# Editing an antibody Fv against a STAS domain-containing protein

The starting design was an antibody Fv modelled against the helices and adjoining loops of a STAS domain-containing protein.

Target: MTADAGLPILRLGDILISGLLSDLDDTTALRFTDELTTRISDESIRGVILDISRLEIIDSFVARVLMQLAATGRLLGARMIVAGMRPAVAITLSELGLRLTGVQTALNAEQAMELLGWRRPAEAAEEAPHAS

Starting design: VH: EVQLQESGPSLVKPSQTLSLTCSVTGDSTKKKFWSWIRKFPGNKLEYMGYINYDGGTLYHPSLKSRISITRDTSKNQHYLQLSSVTTEDTATYYCANITLSYWGEGTLVTVSA VL: DIVLTQSPATLSVTPGDSVSLSCRASQSAFVYLHWYQQKSHESPRLLIKYAALLESGIPSRFSGSGSGTDFTLSINSVETEDFGMYFCQQNQNFPRTFGGGTKLEIK

The two are predicted to dock like this:
């Protein structure tokens, strides 16, 4: 049974990172939404990265859950970034007439972290010398 | 166990400012969002707005000219002020967390001359 | 604003009956609809999240279903402690809104 193979929700500073490892069923998607929403509201989170690089198939239910999670995050003061969207998933959303309106996307979790303004102390110092 | 308790005057005159306090006990974190909700006579509930831990607020559009939600994290308290009240502001006022999963006991505020 | 209309306004039942309470949204709330119970002189108590997820500590005789515009709260074999008001509440759109409530009372 592999329908519920999502990654744990990890916290790095005030950013939550979580991934989806396989197709989600409706119940699992709602439990995930409940957990993320609770964490955002209880833990003072400013950004959430949803890594969907392992998601091969998306349906309209999961797409709508993702869109609404982003809207909820914005209401709670958190930016939502979807990372690693595969071309097949993007095509499926387009064919279904669904768009992640108002949701930022990123190539991977690292780029998503950069979009949220996250910088490792060592990288910030290293980049400053290179910029000169 | 988190507990919320509203307090303040039970009677306020029209045109005055309604001021309520929400006291939070049993919560060792001080980094939560707190909501205010009111229930009118006749069982109508209205979500009024919230304050987050860093002082940011979001208010119901119909109230934003009259409402102020503030906090004192050292006292673990959140405050509601509603200015220029009328008899239509008579309601039971509740504080709750942002997900509305736990609520205070509520306090009835009557606005009358 | 999403207007939530609850029906019936009052439902009179005998303990042991099974009942269903309706909440209809004026526009889609998708699955972001929640159910609360409020007994006399008590604050609201969350029962059901996201249309169908039972809140921790709530008896399994409560269940929820629906999505979009039509939602149902079901109580299998009503107990005397279940009498009171029931409200639906949506988080799909700001402002958050509540239904007008259904009163569950003893016949």
């Amino acid at each position: 049974m592999t329908a519920d193979a999502g990654l744990p929700i990890l916290r790095l500073g005030d950013i939550l990172i979580s991934g989806l490892l396989s197709d989600l069923d409706d119940t699992t998607a709602l439990r995930f939404t409940d957990e993320l929403t609770t964490r955002i509201s209880d833990e003072s989170i400013r950004g959430v990265i949803l890594d969907i690089s392992r998601l091969e198939i998306i349906d309209s239910f999961v797409a709508r859950v993702l869109m609404q999670l982003a809207a909820t995050g914005r209401l709670l003061g958190a930016r939502m970034i979807v990372a690693g969207m595969r071309p097949a998933v993007a095509i499926t959303l387009s064919e279904l007439g669904l768009r992640l309106t108002g949701v930022q996307t990123a190539l991977n979790a690292e780029q998503a972290m950069e979009l949220l303004g996250w910088r490792r102390p060592a990288e910030a110092a290293e980049e400053a010398p290179h910029a000169s | 166990e988190v507990q919320l308790q509203e307090s303040g005057p039970s009677l306020v005159k029209p045109s005055q400012t309604l001021s309520l306090t929400c006291s939070v006990t049993g919560d060792s974190t001080k980094k939560k969002f707190w909501s205010w909700i009111r229930k009118f006579p006749g069982n109508k509930l209205e979500y009024m707005g919230y304050i987050n831990y860093d002082g940011g607020t979001l208010y119901h559009p119909s109230l934003k000219s009259r409402i102020s939600i503030t906090r004192d994290t050292s006292k673990n308290q959140h405050y509601l002020q509603l200015s220029s009240v009328t008899t239509e502001d008579t309601a039971t006022y509740y504080c709750a967390n942002i997900t509305l999963s736990y609520w205070g006991e509520g306090t009835l505020v009557t606005v009358s001359a | 604003d999403i207007v939530l209309t609850q029906s019936p306004a009052t439902l009179s039942v005998t303990p042991g009956d099974s009942v269903s309470l309706s909440c209809r949204a004026s526009q889609s709330a998708f699955v972001y609809l929640h159910w609360y119970q409020q007994k006399s002189h008590e604050s609201p108590r969350l029962l059901i999240k996201y249309a169908a997820l039972l809140e921790s500590g709530i008896p399994s005789r409560f269940s929820g279903s629906g999505s979009g515009t039509d939602f149902t709260l079901s109580i299998n074999s009503v107990e005397t402690e279940d009498f009171g008001m029931y409200f639906c509440q949506q988080n799909q759109n700001f402002p958050r809104t509540f239904g007008g409530g259904t009163k569950l009372e003893i016949k």

Binder residues carry H: for the heavy chain or L: for the light chain, and target residues have no prefix. Numbering is sequential along each chain, not by an antibody scheme. All structures and outcomes were computed rather than measured.

The light chain lay on the helices. L:F30 rested against F61, R64 and V65, and L:Y32 against Q68. L:V31, L:Y50 and L:L53 gathered around L30, and L:K49 formed a salt bridge with D34. The heavy chain covered the helix ends and loops: H:F33 and H:I98 met S41, H:F33 also met L76, H:K31 and H:Y53 reached S44, and H:Y50 hydrogen-bonded to the L75 backbone.

Trial 1. H:F33A, in CDR-H1, came out ahead in the prediction and became the working design. The ring had lain against S41 and L76, whereas alanine sat against L75. H:K32 gained a hydrogen bond to the S41 backbone, H:T29 reached E43, and H:Y50 traded its bond to L75 for packing. Removing the ring probably let the loop settle closer.

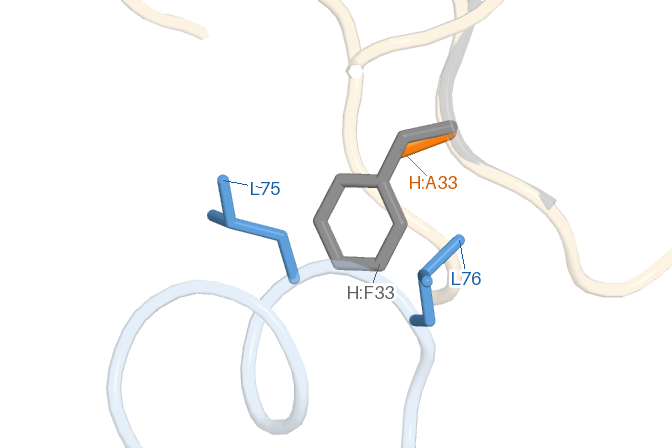
H:F33A, with the old side chain gray, the new one orange, and target residues L75 and L76 blue. Only one of the repeated predictions is pictured each time, with dashes for its possible hydrogen bonds; some don't hold up in repeat predictions, and the text doesn't count them.

Trial 2. H:Y50N, in CDR-H2, ranked lower than the working design. Tyrosine had leaned on L75, but asparagine found no lasting partner. The pose shifted, and H:K32 lost its bond to S41. A short polar side chain seemed a poor cover for the leucine.

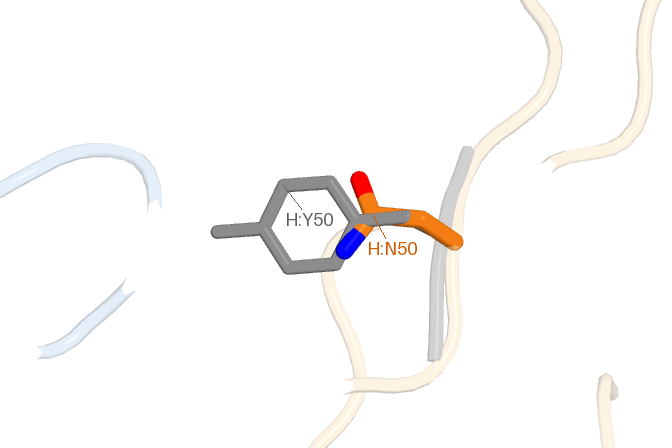
H:Y50N, with no target residue near enough to be drawn.

Trial 3. H:T29I, in CDR-H1, was predicted to impair binding. Threonine had touched E43 and S44, while isoleucine held no steady contact, and H:Y53 lost its backbone bond to L75. This polar target loop may suit a small polar neighbour better than a hydrocarbon.

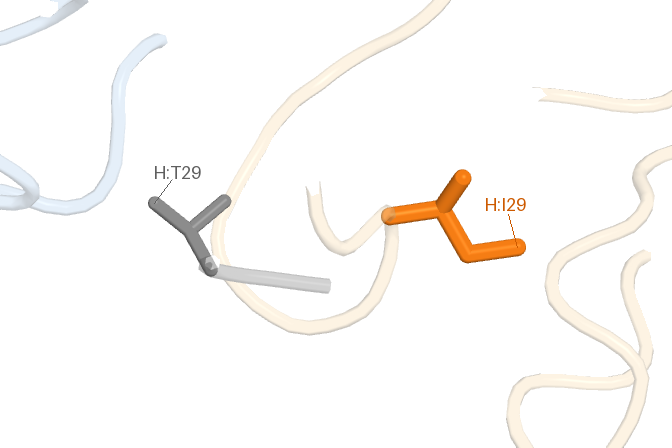
H:T29I, with no target residue within drawing range.

Trial 4. With H:K32N, in CDR-H1, predicted binding was much weaker. Lysine's hydrogen bond to the S41 backbone disappeared, and asparagine only grazed S41 and S44. H:A33 and H:N52 also came off L75. The shorter, neutral side chain probably could not span the gap.

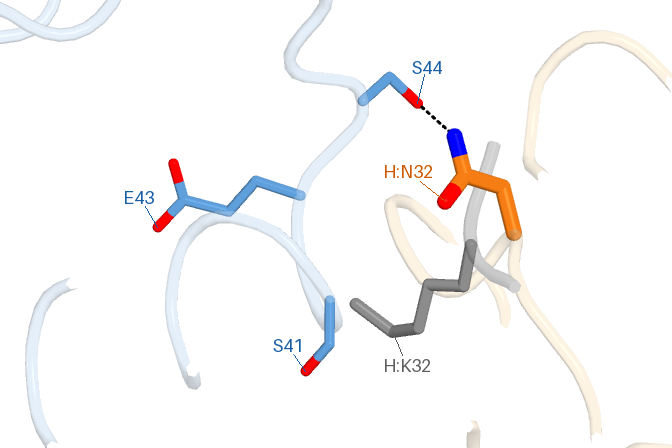
H:K32N beside target residues S41, E43 and S44.

Trial 5. H:A33Q fell far behind in the prediction. Alanine had fitted against L75, but the variant could not be placed reliably, leaving no new contacts to interpret. Crowding by the longer polar side chain was one possible cause.

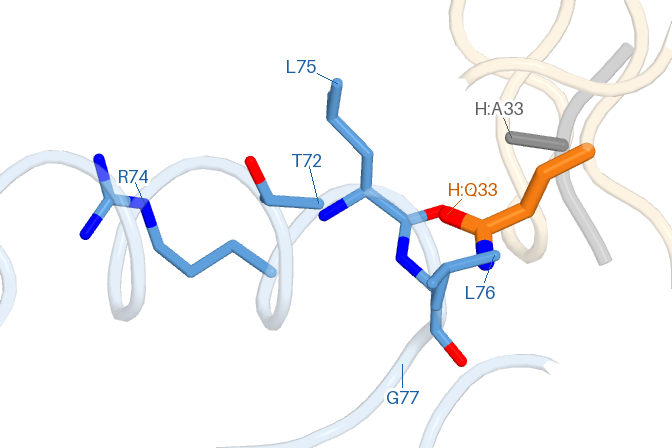
H:A33Q with target residues T72, R74, L75, L76 and G77.

Trial 6. L:K49D, in the framework, ranked far lower. Lysine had paired with D34, and the variant gave no trustworthy pose. Reversing the charge presumably turned an attraction into repulsion between two carboxylates.

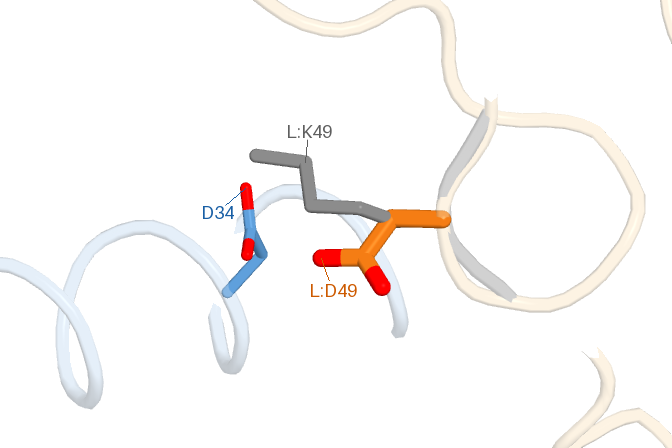
L:K49D beside target residue D34.

Trial 7. H:A33V was predicted to impair binding severely. Valine lost alanine's contact with L75 and merely brushed S41 and L76. Its neighbours found other contacts, but the bond from H:K32 to S41 was gone. Even a small branched side chain appeared to unsettle this loop.

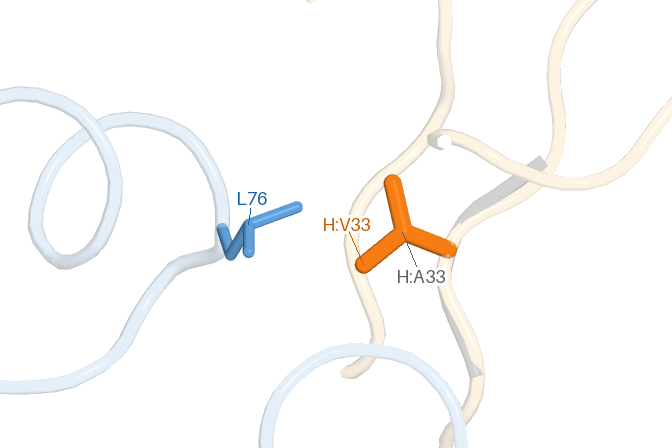
H:A33V beside target residue L76.

Trial 8. L:Y50R, in CDR-L2, came out far behind in the prediction. Tyrosine had lain across L30 and D34, and with arginine no dependable pose emerged. Although a positive charge near D34 looks attractive, the flat ring may have mattered more.

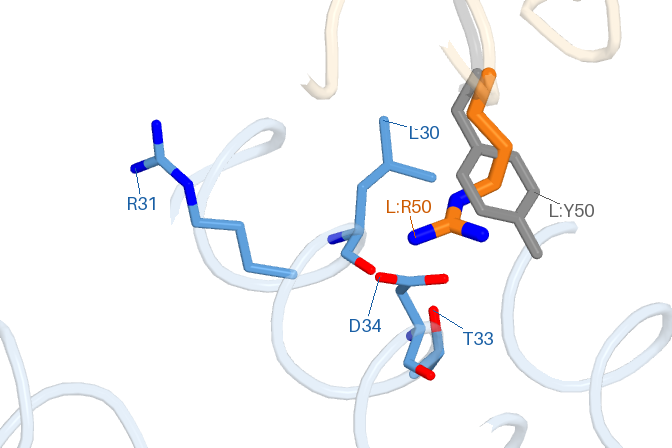
L:Y50R with target residues L30, R31, T33 and D34.

Trial 9. L:Y32I, in CDR-L1, left predicted binding about the same and was not kept. Isoleucine still met Q68 but lacked tyrosine's hydrogen bond to the R64 backbone. This suggested that the bond added little overall.

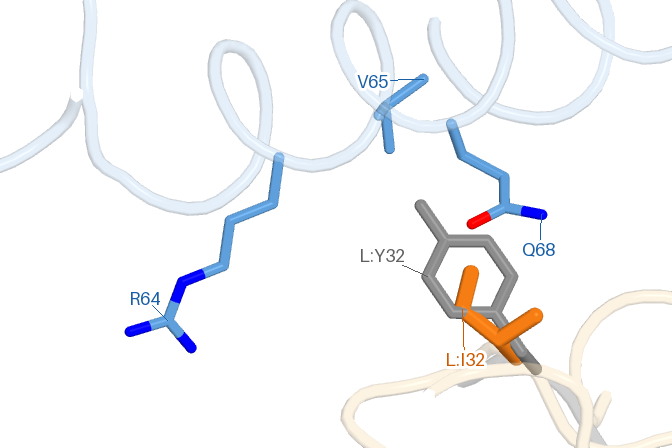
L:Y32I with target residues R64, V65 and Q68.

Trial 10. L:Y32F ranked higher and joined H:F33A in the working design. Phenylalanine also kept the Q68 contact and gave up the R64 bond, and no new contact explained the gain. The ring may have fitted better than isoleucine while avoiding the cost of stripping water from a hydroxyl.

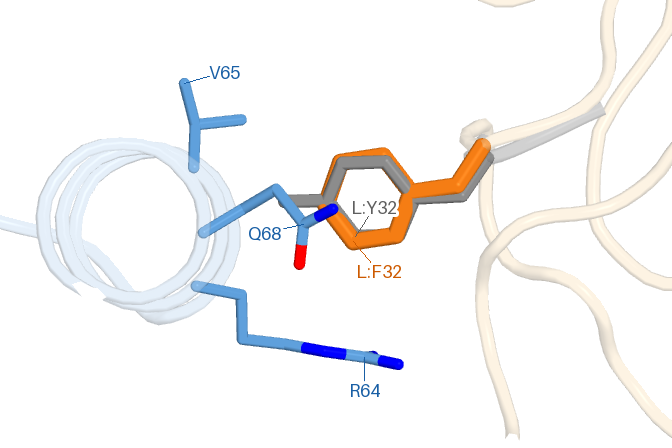
L:Y32F with target residues R64, V65 and Q68.

Trial 11. H:Y53H, in CDR-H2, made predicted binding much weaker. In the working design, tyrosine stretched along R74 to G77, its backbone bonded to that of L75. Histidine instead touched S44 and bonded to the L76 backbone, while H:K32 lost S41 and H:A33 lost L75. The smaller, more polar ring apparently could not support the same arrangement.

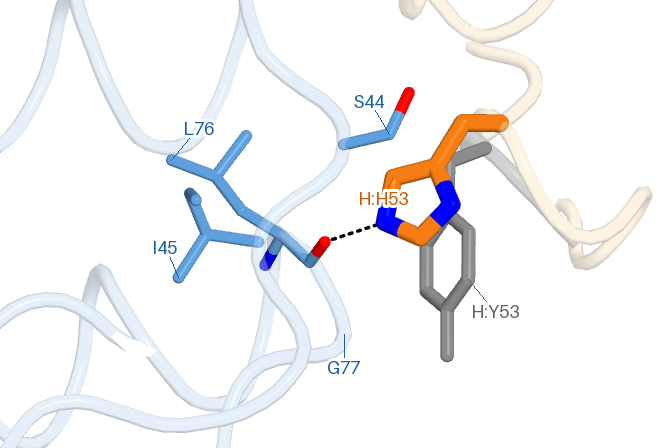
H:Y53H with target residues S44, I45, L76 and G77.

Trial 12. L:L53F, in CDR-L2, ranked lower. Phenylalanine kept leucine's contacts with L30 and R31 and added D34, so lost contacts did not explain the result. A bulky nonpolar ring may have been unwelcome beside the salt-bridged aspartate.

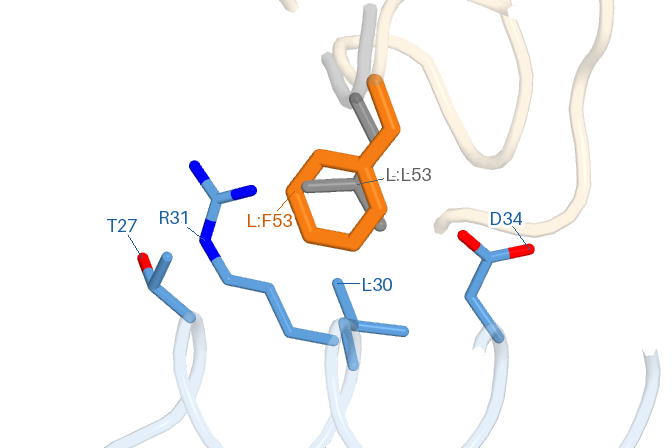
L:L53F with target residues T27, L30, R31 and D34.

Trial 13. H:A33P came out behind in the prediction. Proline left L75 and only skimmed I40, S41, E43 and L76. The pose moved, and H:K32 switched from S41 to D42. Proline's constrained backbone probably reshaped a loop that alanine allowed to fit.

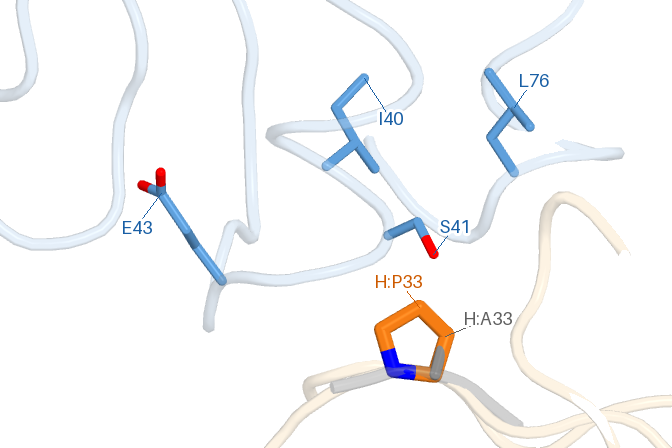
H:A33P with target residues I40, S41, E43 and L76.

Trial 14. For H:K32M, predicted binding was far weaker. Methionine made only faint contact with S41, which lysine had both leaned on and hydrogen-bonded. Taken with the asparagine result, this suggested that the position needed a charged, hydrogen-donating tip as well as length.

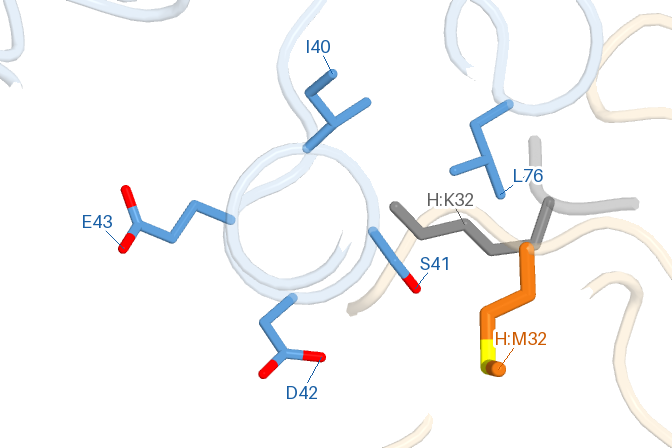
H:K32M with target residues I40, S41, D42, E43 and L76.

Trial 15. H:Y50I was predicted to impair binding. Unlike tyrosine, isoleucine scarcely reached L75, and H:A33 and H:Y53 lost their packing there too. With both a polar and a nonpolar replacement behind, tyrosine's reach and broad face seemed the useful features.

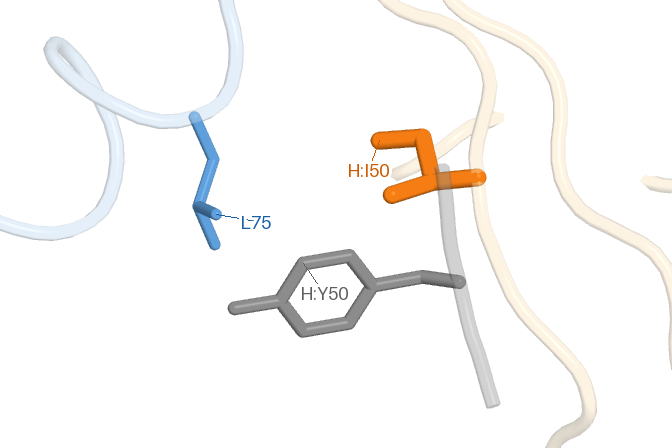
H:Y50I beside target residue L75.

Trial 16. L:F30W, in CDR-L1, ranked far lower. Phenylalanine had nestled among F61, R64 and V65, whereas tryptophan met S60 and R64. The larger ring apparently did not fit the hydrophobic patch, and new contacts from L:F32 and L:N91 did not compensate.

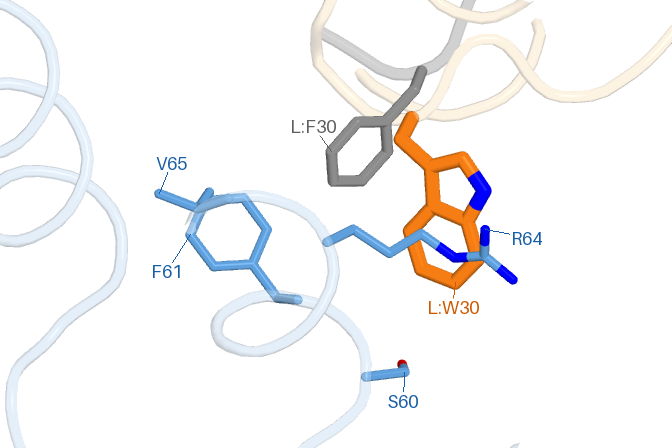
L:F30W with target residues S60, F61, R64 and V65.

Trial 17. H:I98F, in CDR-H3, was predicted to improve binding and entered the working design. Isoleucine had been touching L75 and L76, and phenylalanine lay against S41 and L76 in a shifted pose. H:K32 moved from S41 to D42, H:A33 left L75 and bonded backbone to backbone with S41, and the H:K31 backbone bonded to S44. The ring may have filled space vacated by H:F33, which had the same two partners.

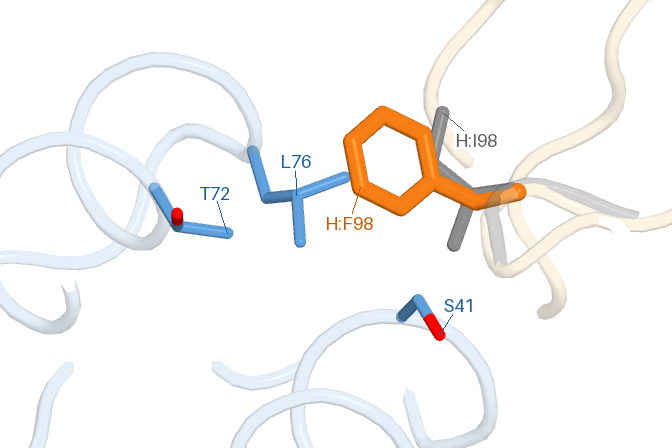
H:I98F with target residues S41, T72 and L76.

The best design overall was H:F33A/H:I98F/L:Y32F. It ranked far higher than the start, and its interface was predicted with confidence.

Final design: VH: EVQLQESGPSLVKPSQTLSLTCSVTGDSTKKKAWSWIRKFPGNKLEYMGYINYDGGTLYHPSLKSRISITRDTSKNQHYLQLSSVTTEDTATYYCANFTLSYWGEGTLVTVSA VL: DIVLTQSPATLSVTPGDSVSLSCRASQSAFVFLHWYQQKSHESPRLLIKYAALLESGIPSRFSGSGSGTDFTLSINSVETEDFGMYFCQQNQNFPRTFGGGTKLEIK

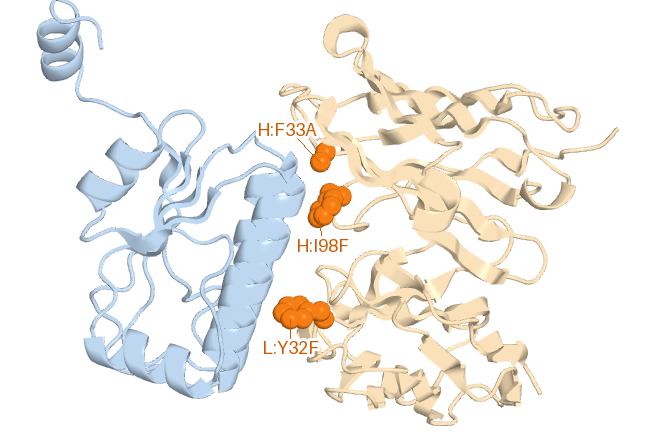
The whole final complex, with the target pale blue, the binder pale orange, and side chains that differ from the start as orange spheres.

On the target's helices, the predictions favored closely fitted side chains and one charge pair: L:F30 on F61 and V65, L:F32 on Q68, L:Y50 and L:L53 around L30, and positive L:K49 opposite D34. They disfavored added bulk at L:F30 or L:L53, an acid in place of L:K49, and arginine in place of L:Y50.

Around S41 to S44, L75 and L76, they favored small H:A33 with aromatic H:F98, H:Y50 and H:Y53, alongside polar H:T29 and long, charged H:K32. Most of these preferences were tested before the last shift in pose. The changes to avoid, as modelled, were a larger or more rigid residue at H:A33, neutral replacements for H:K32, isoleucine at H:T29, and smaller side chains at either CDR-H2 tyrosine.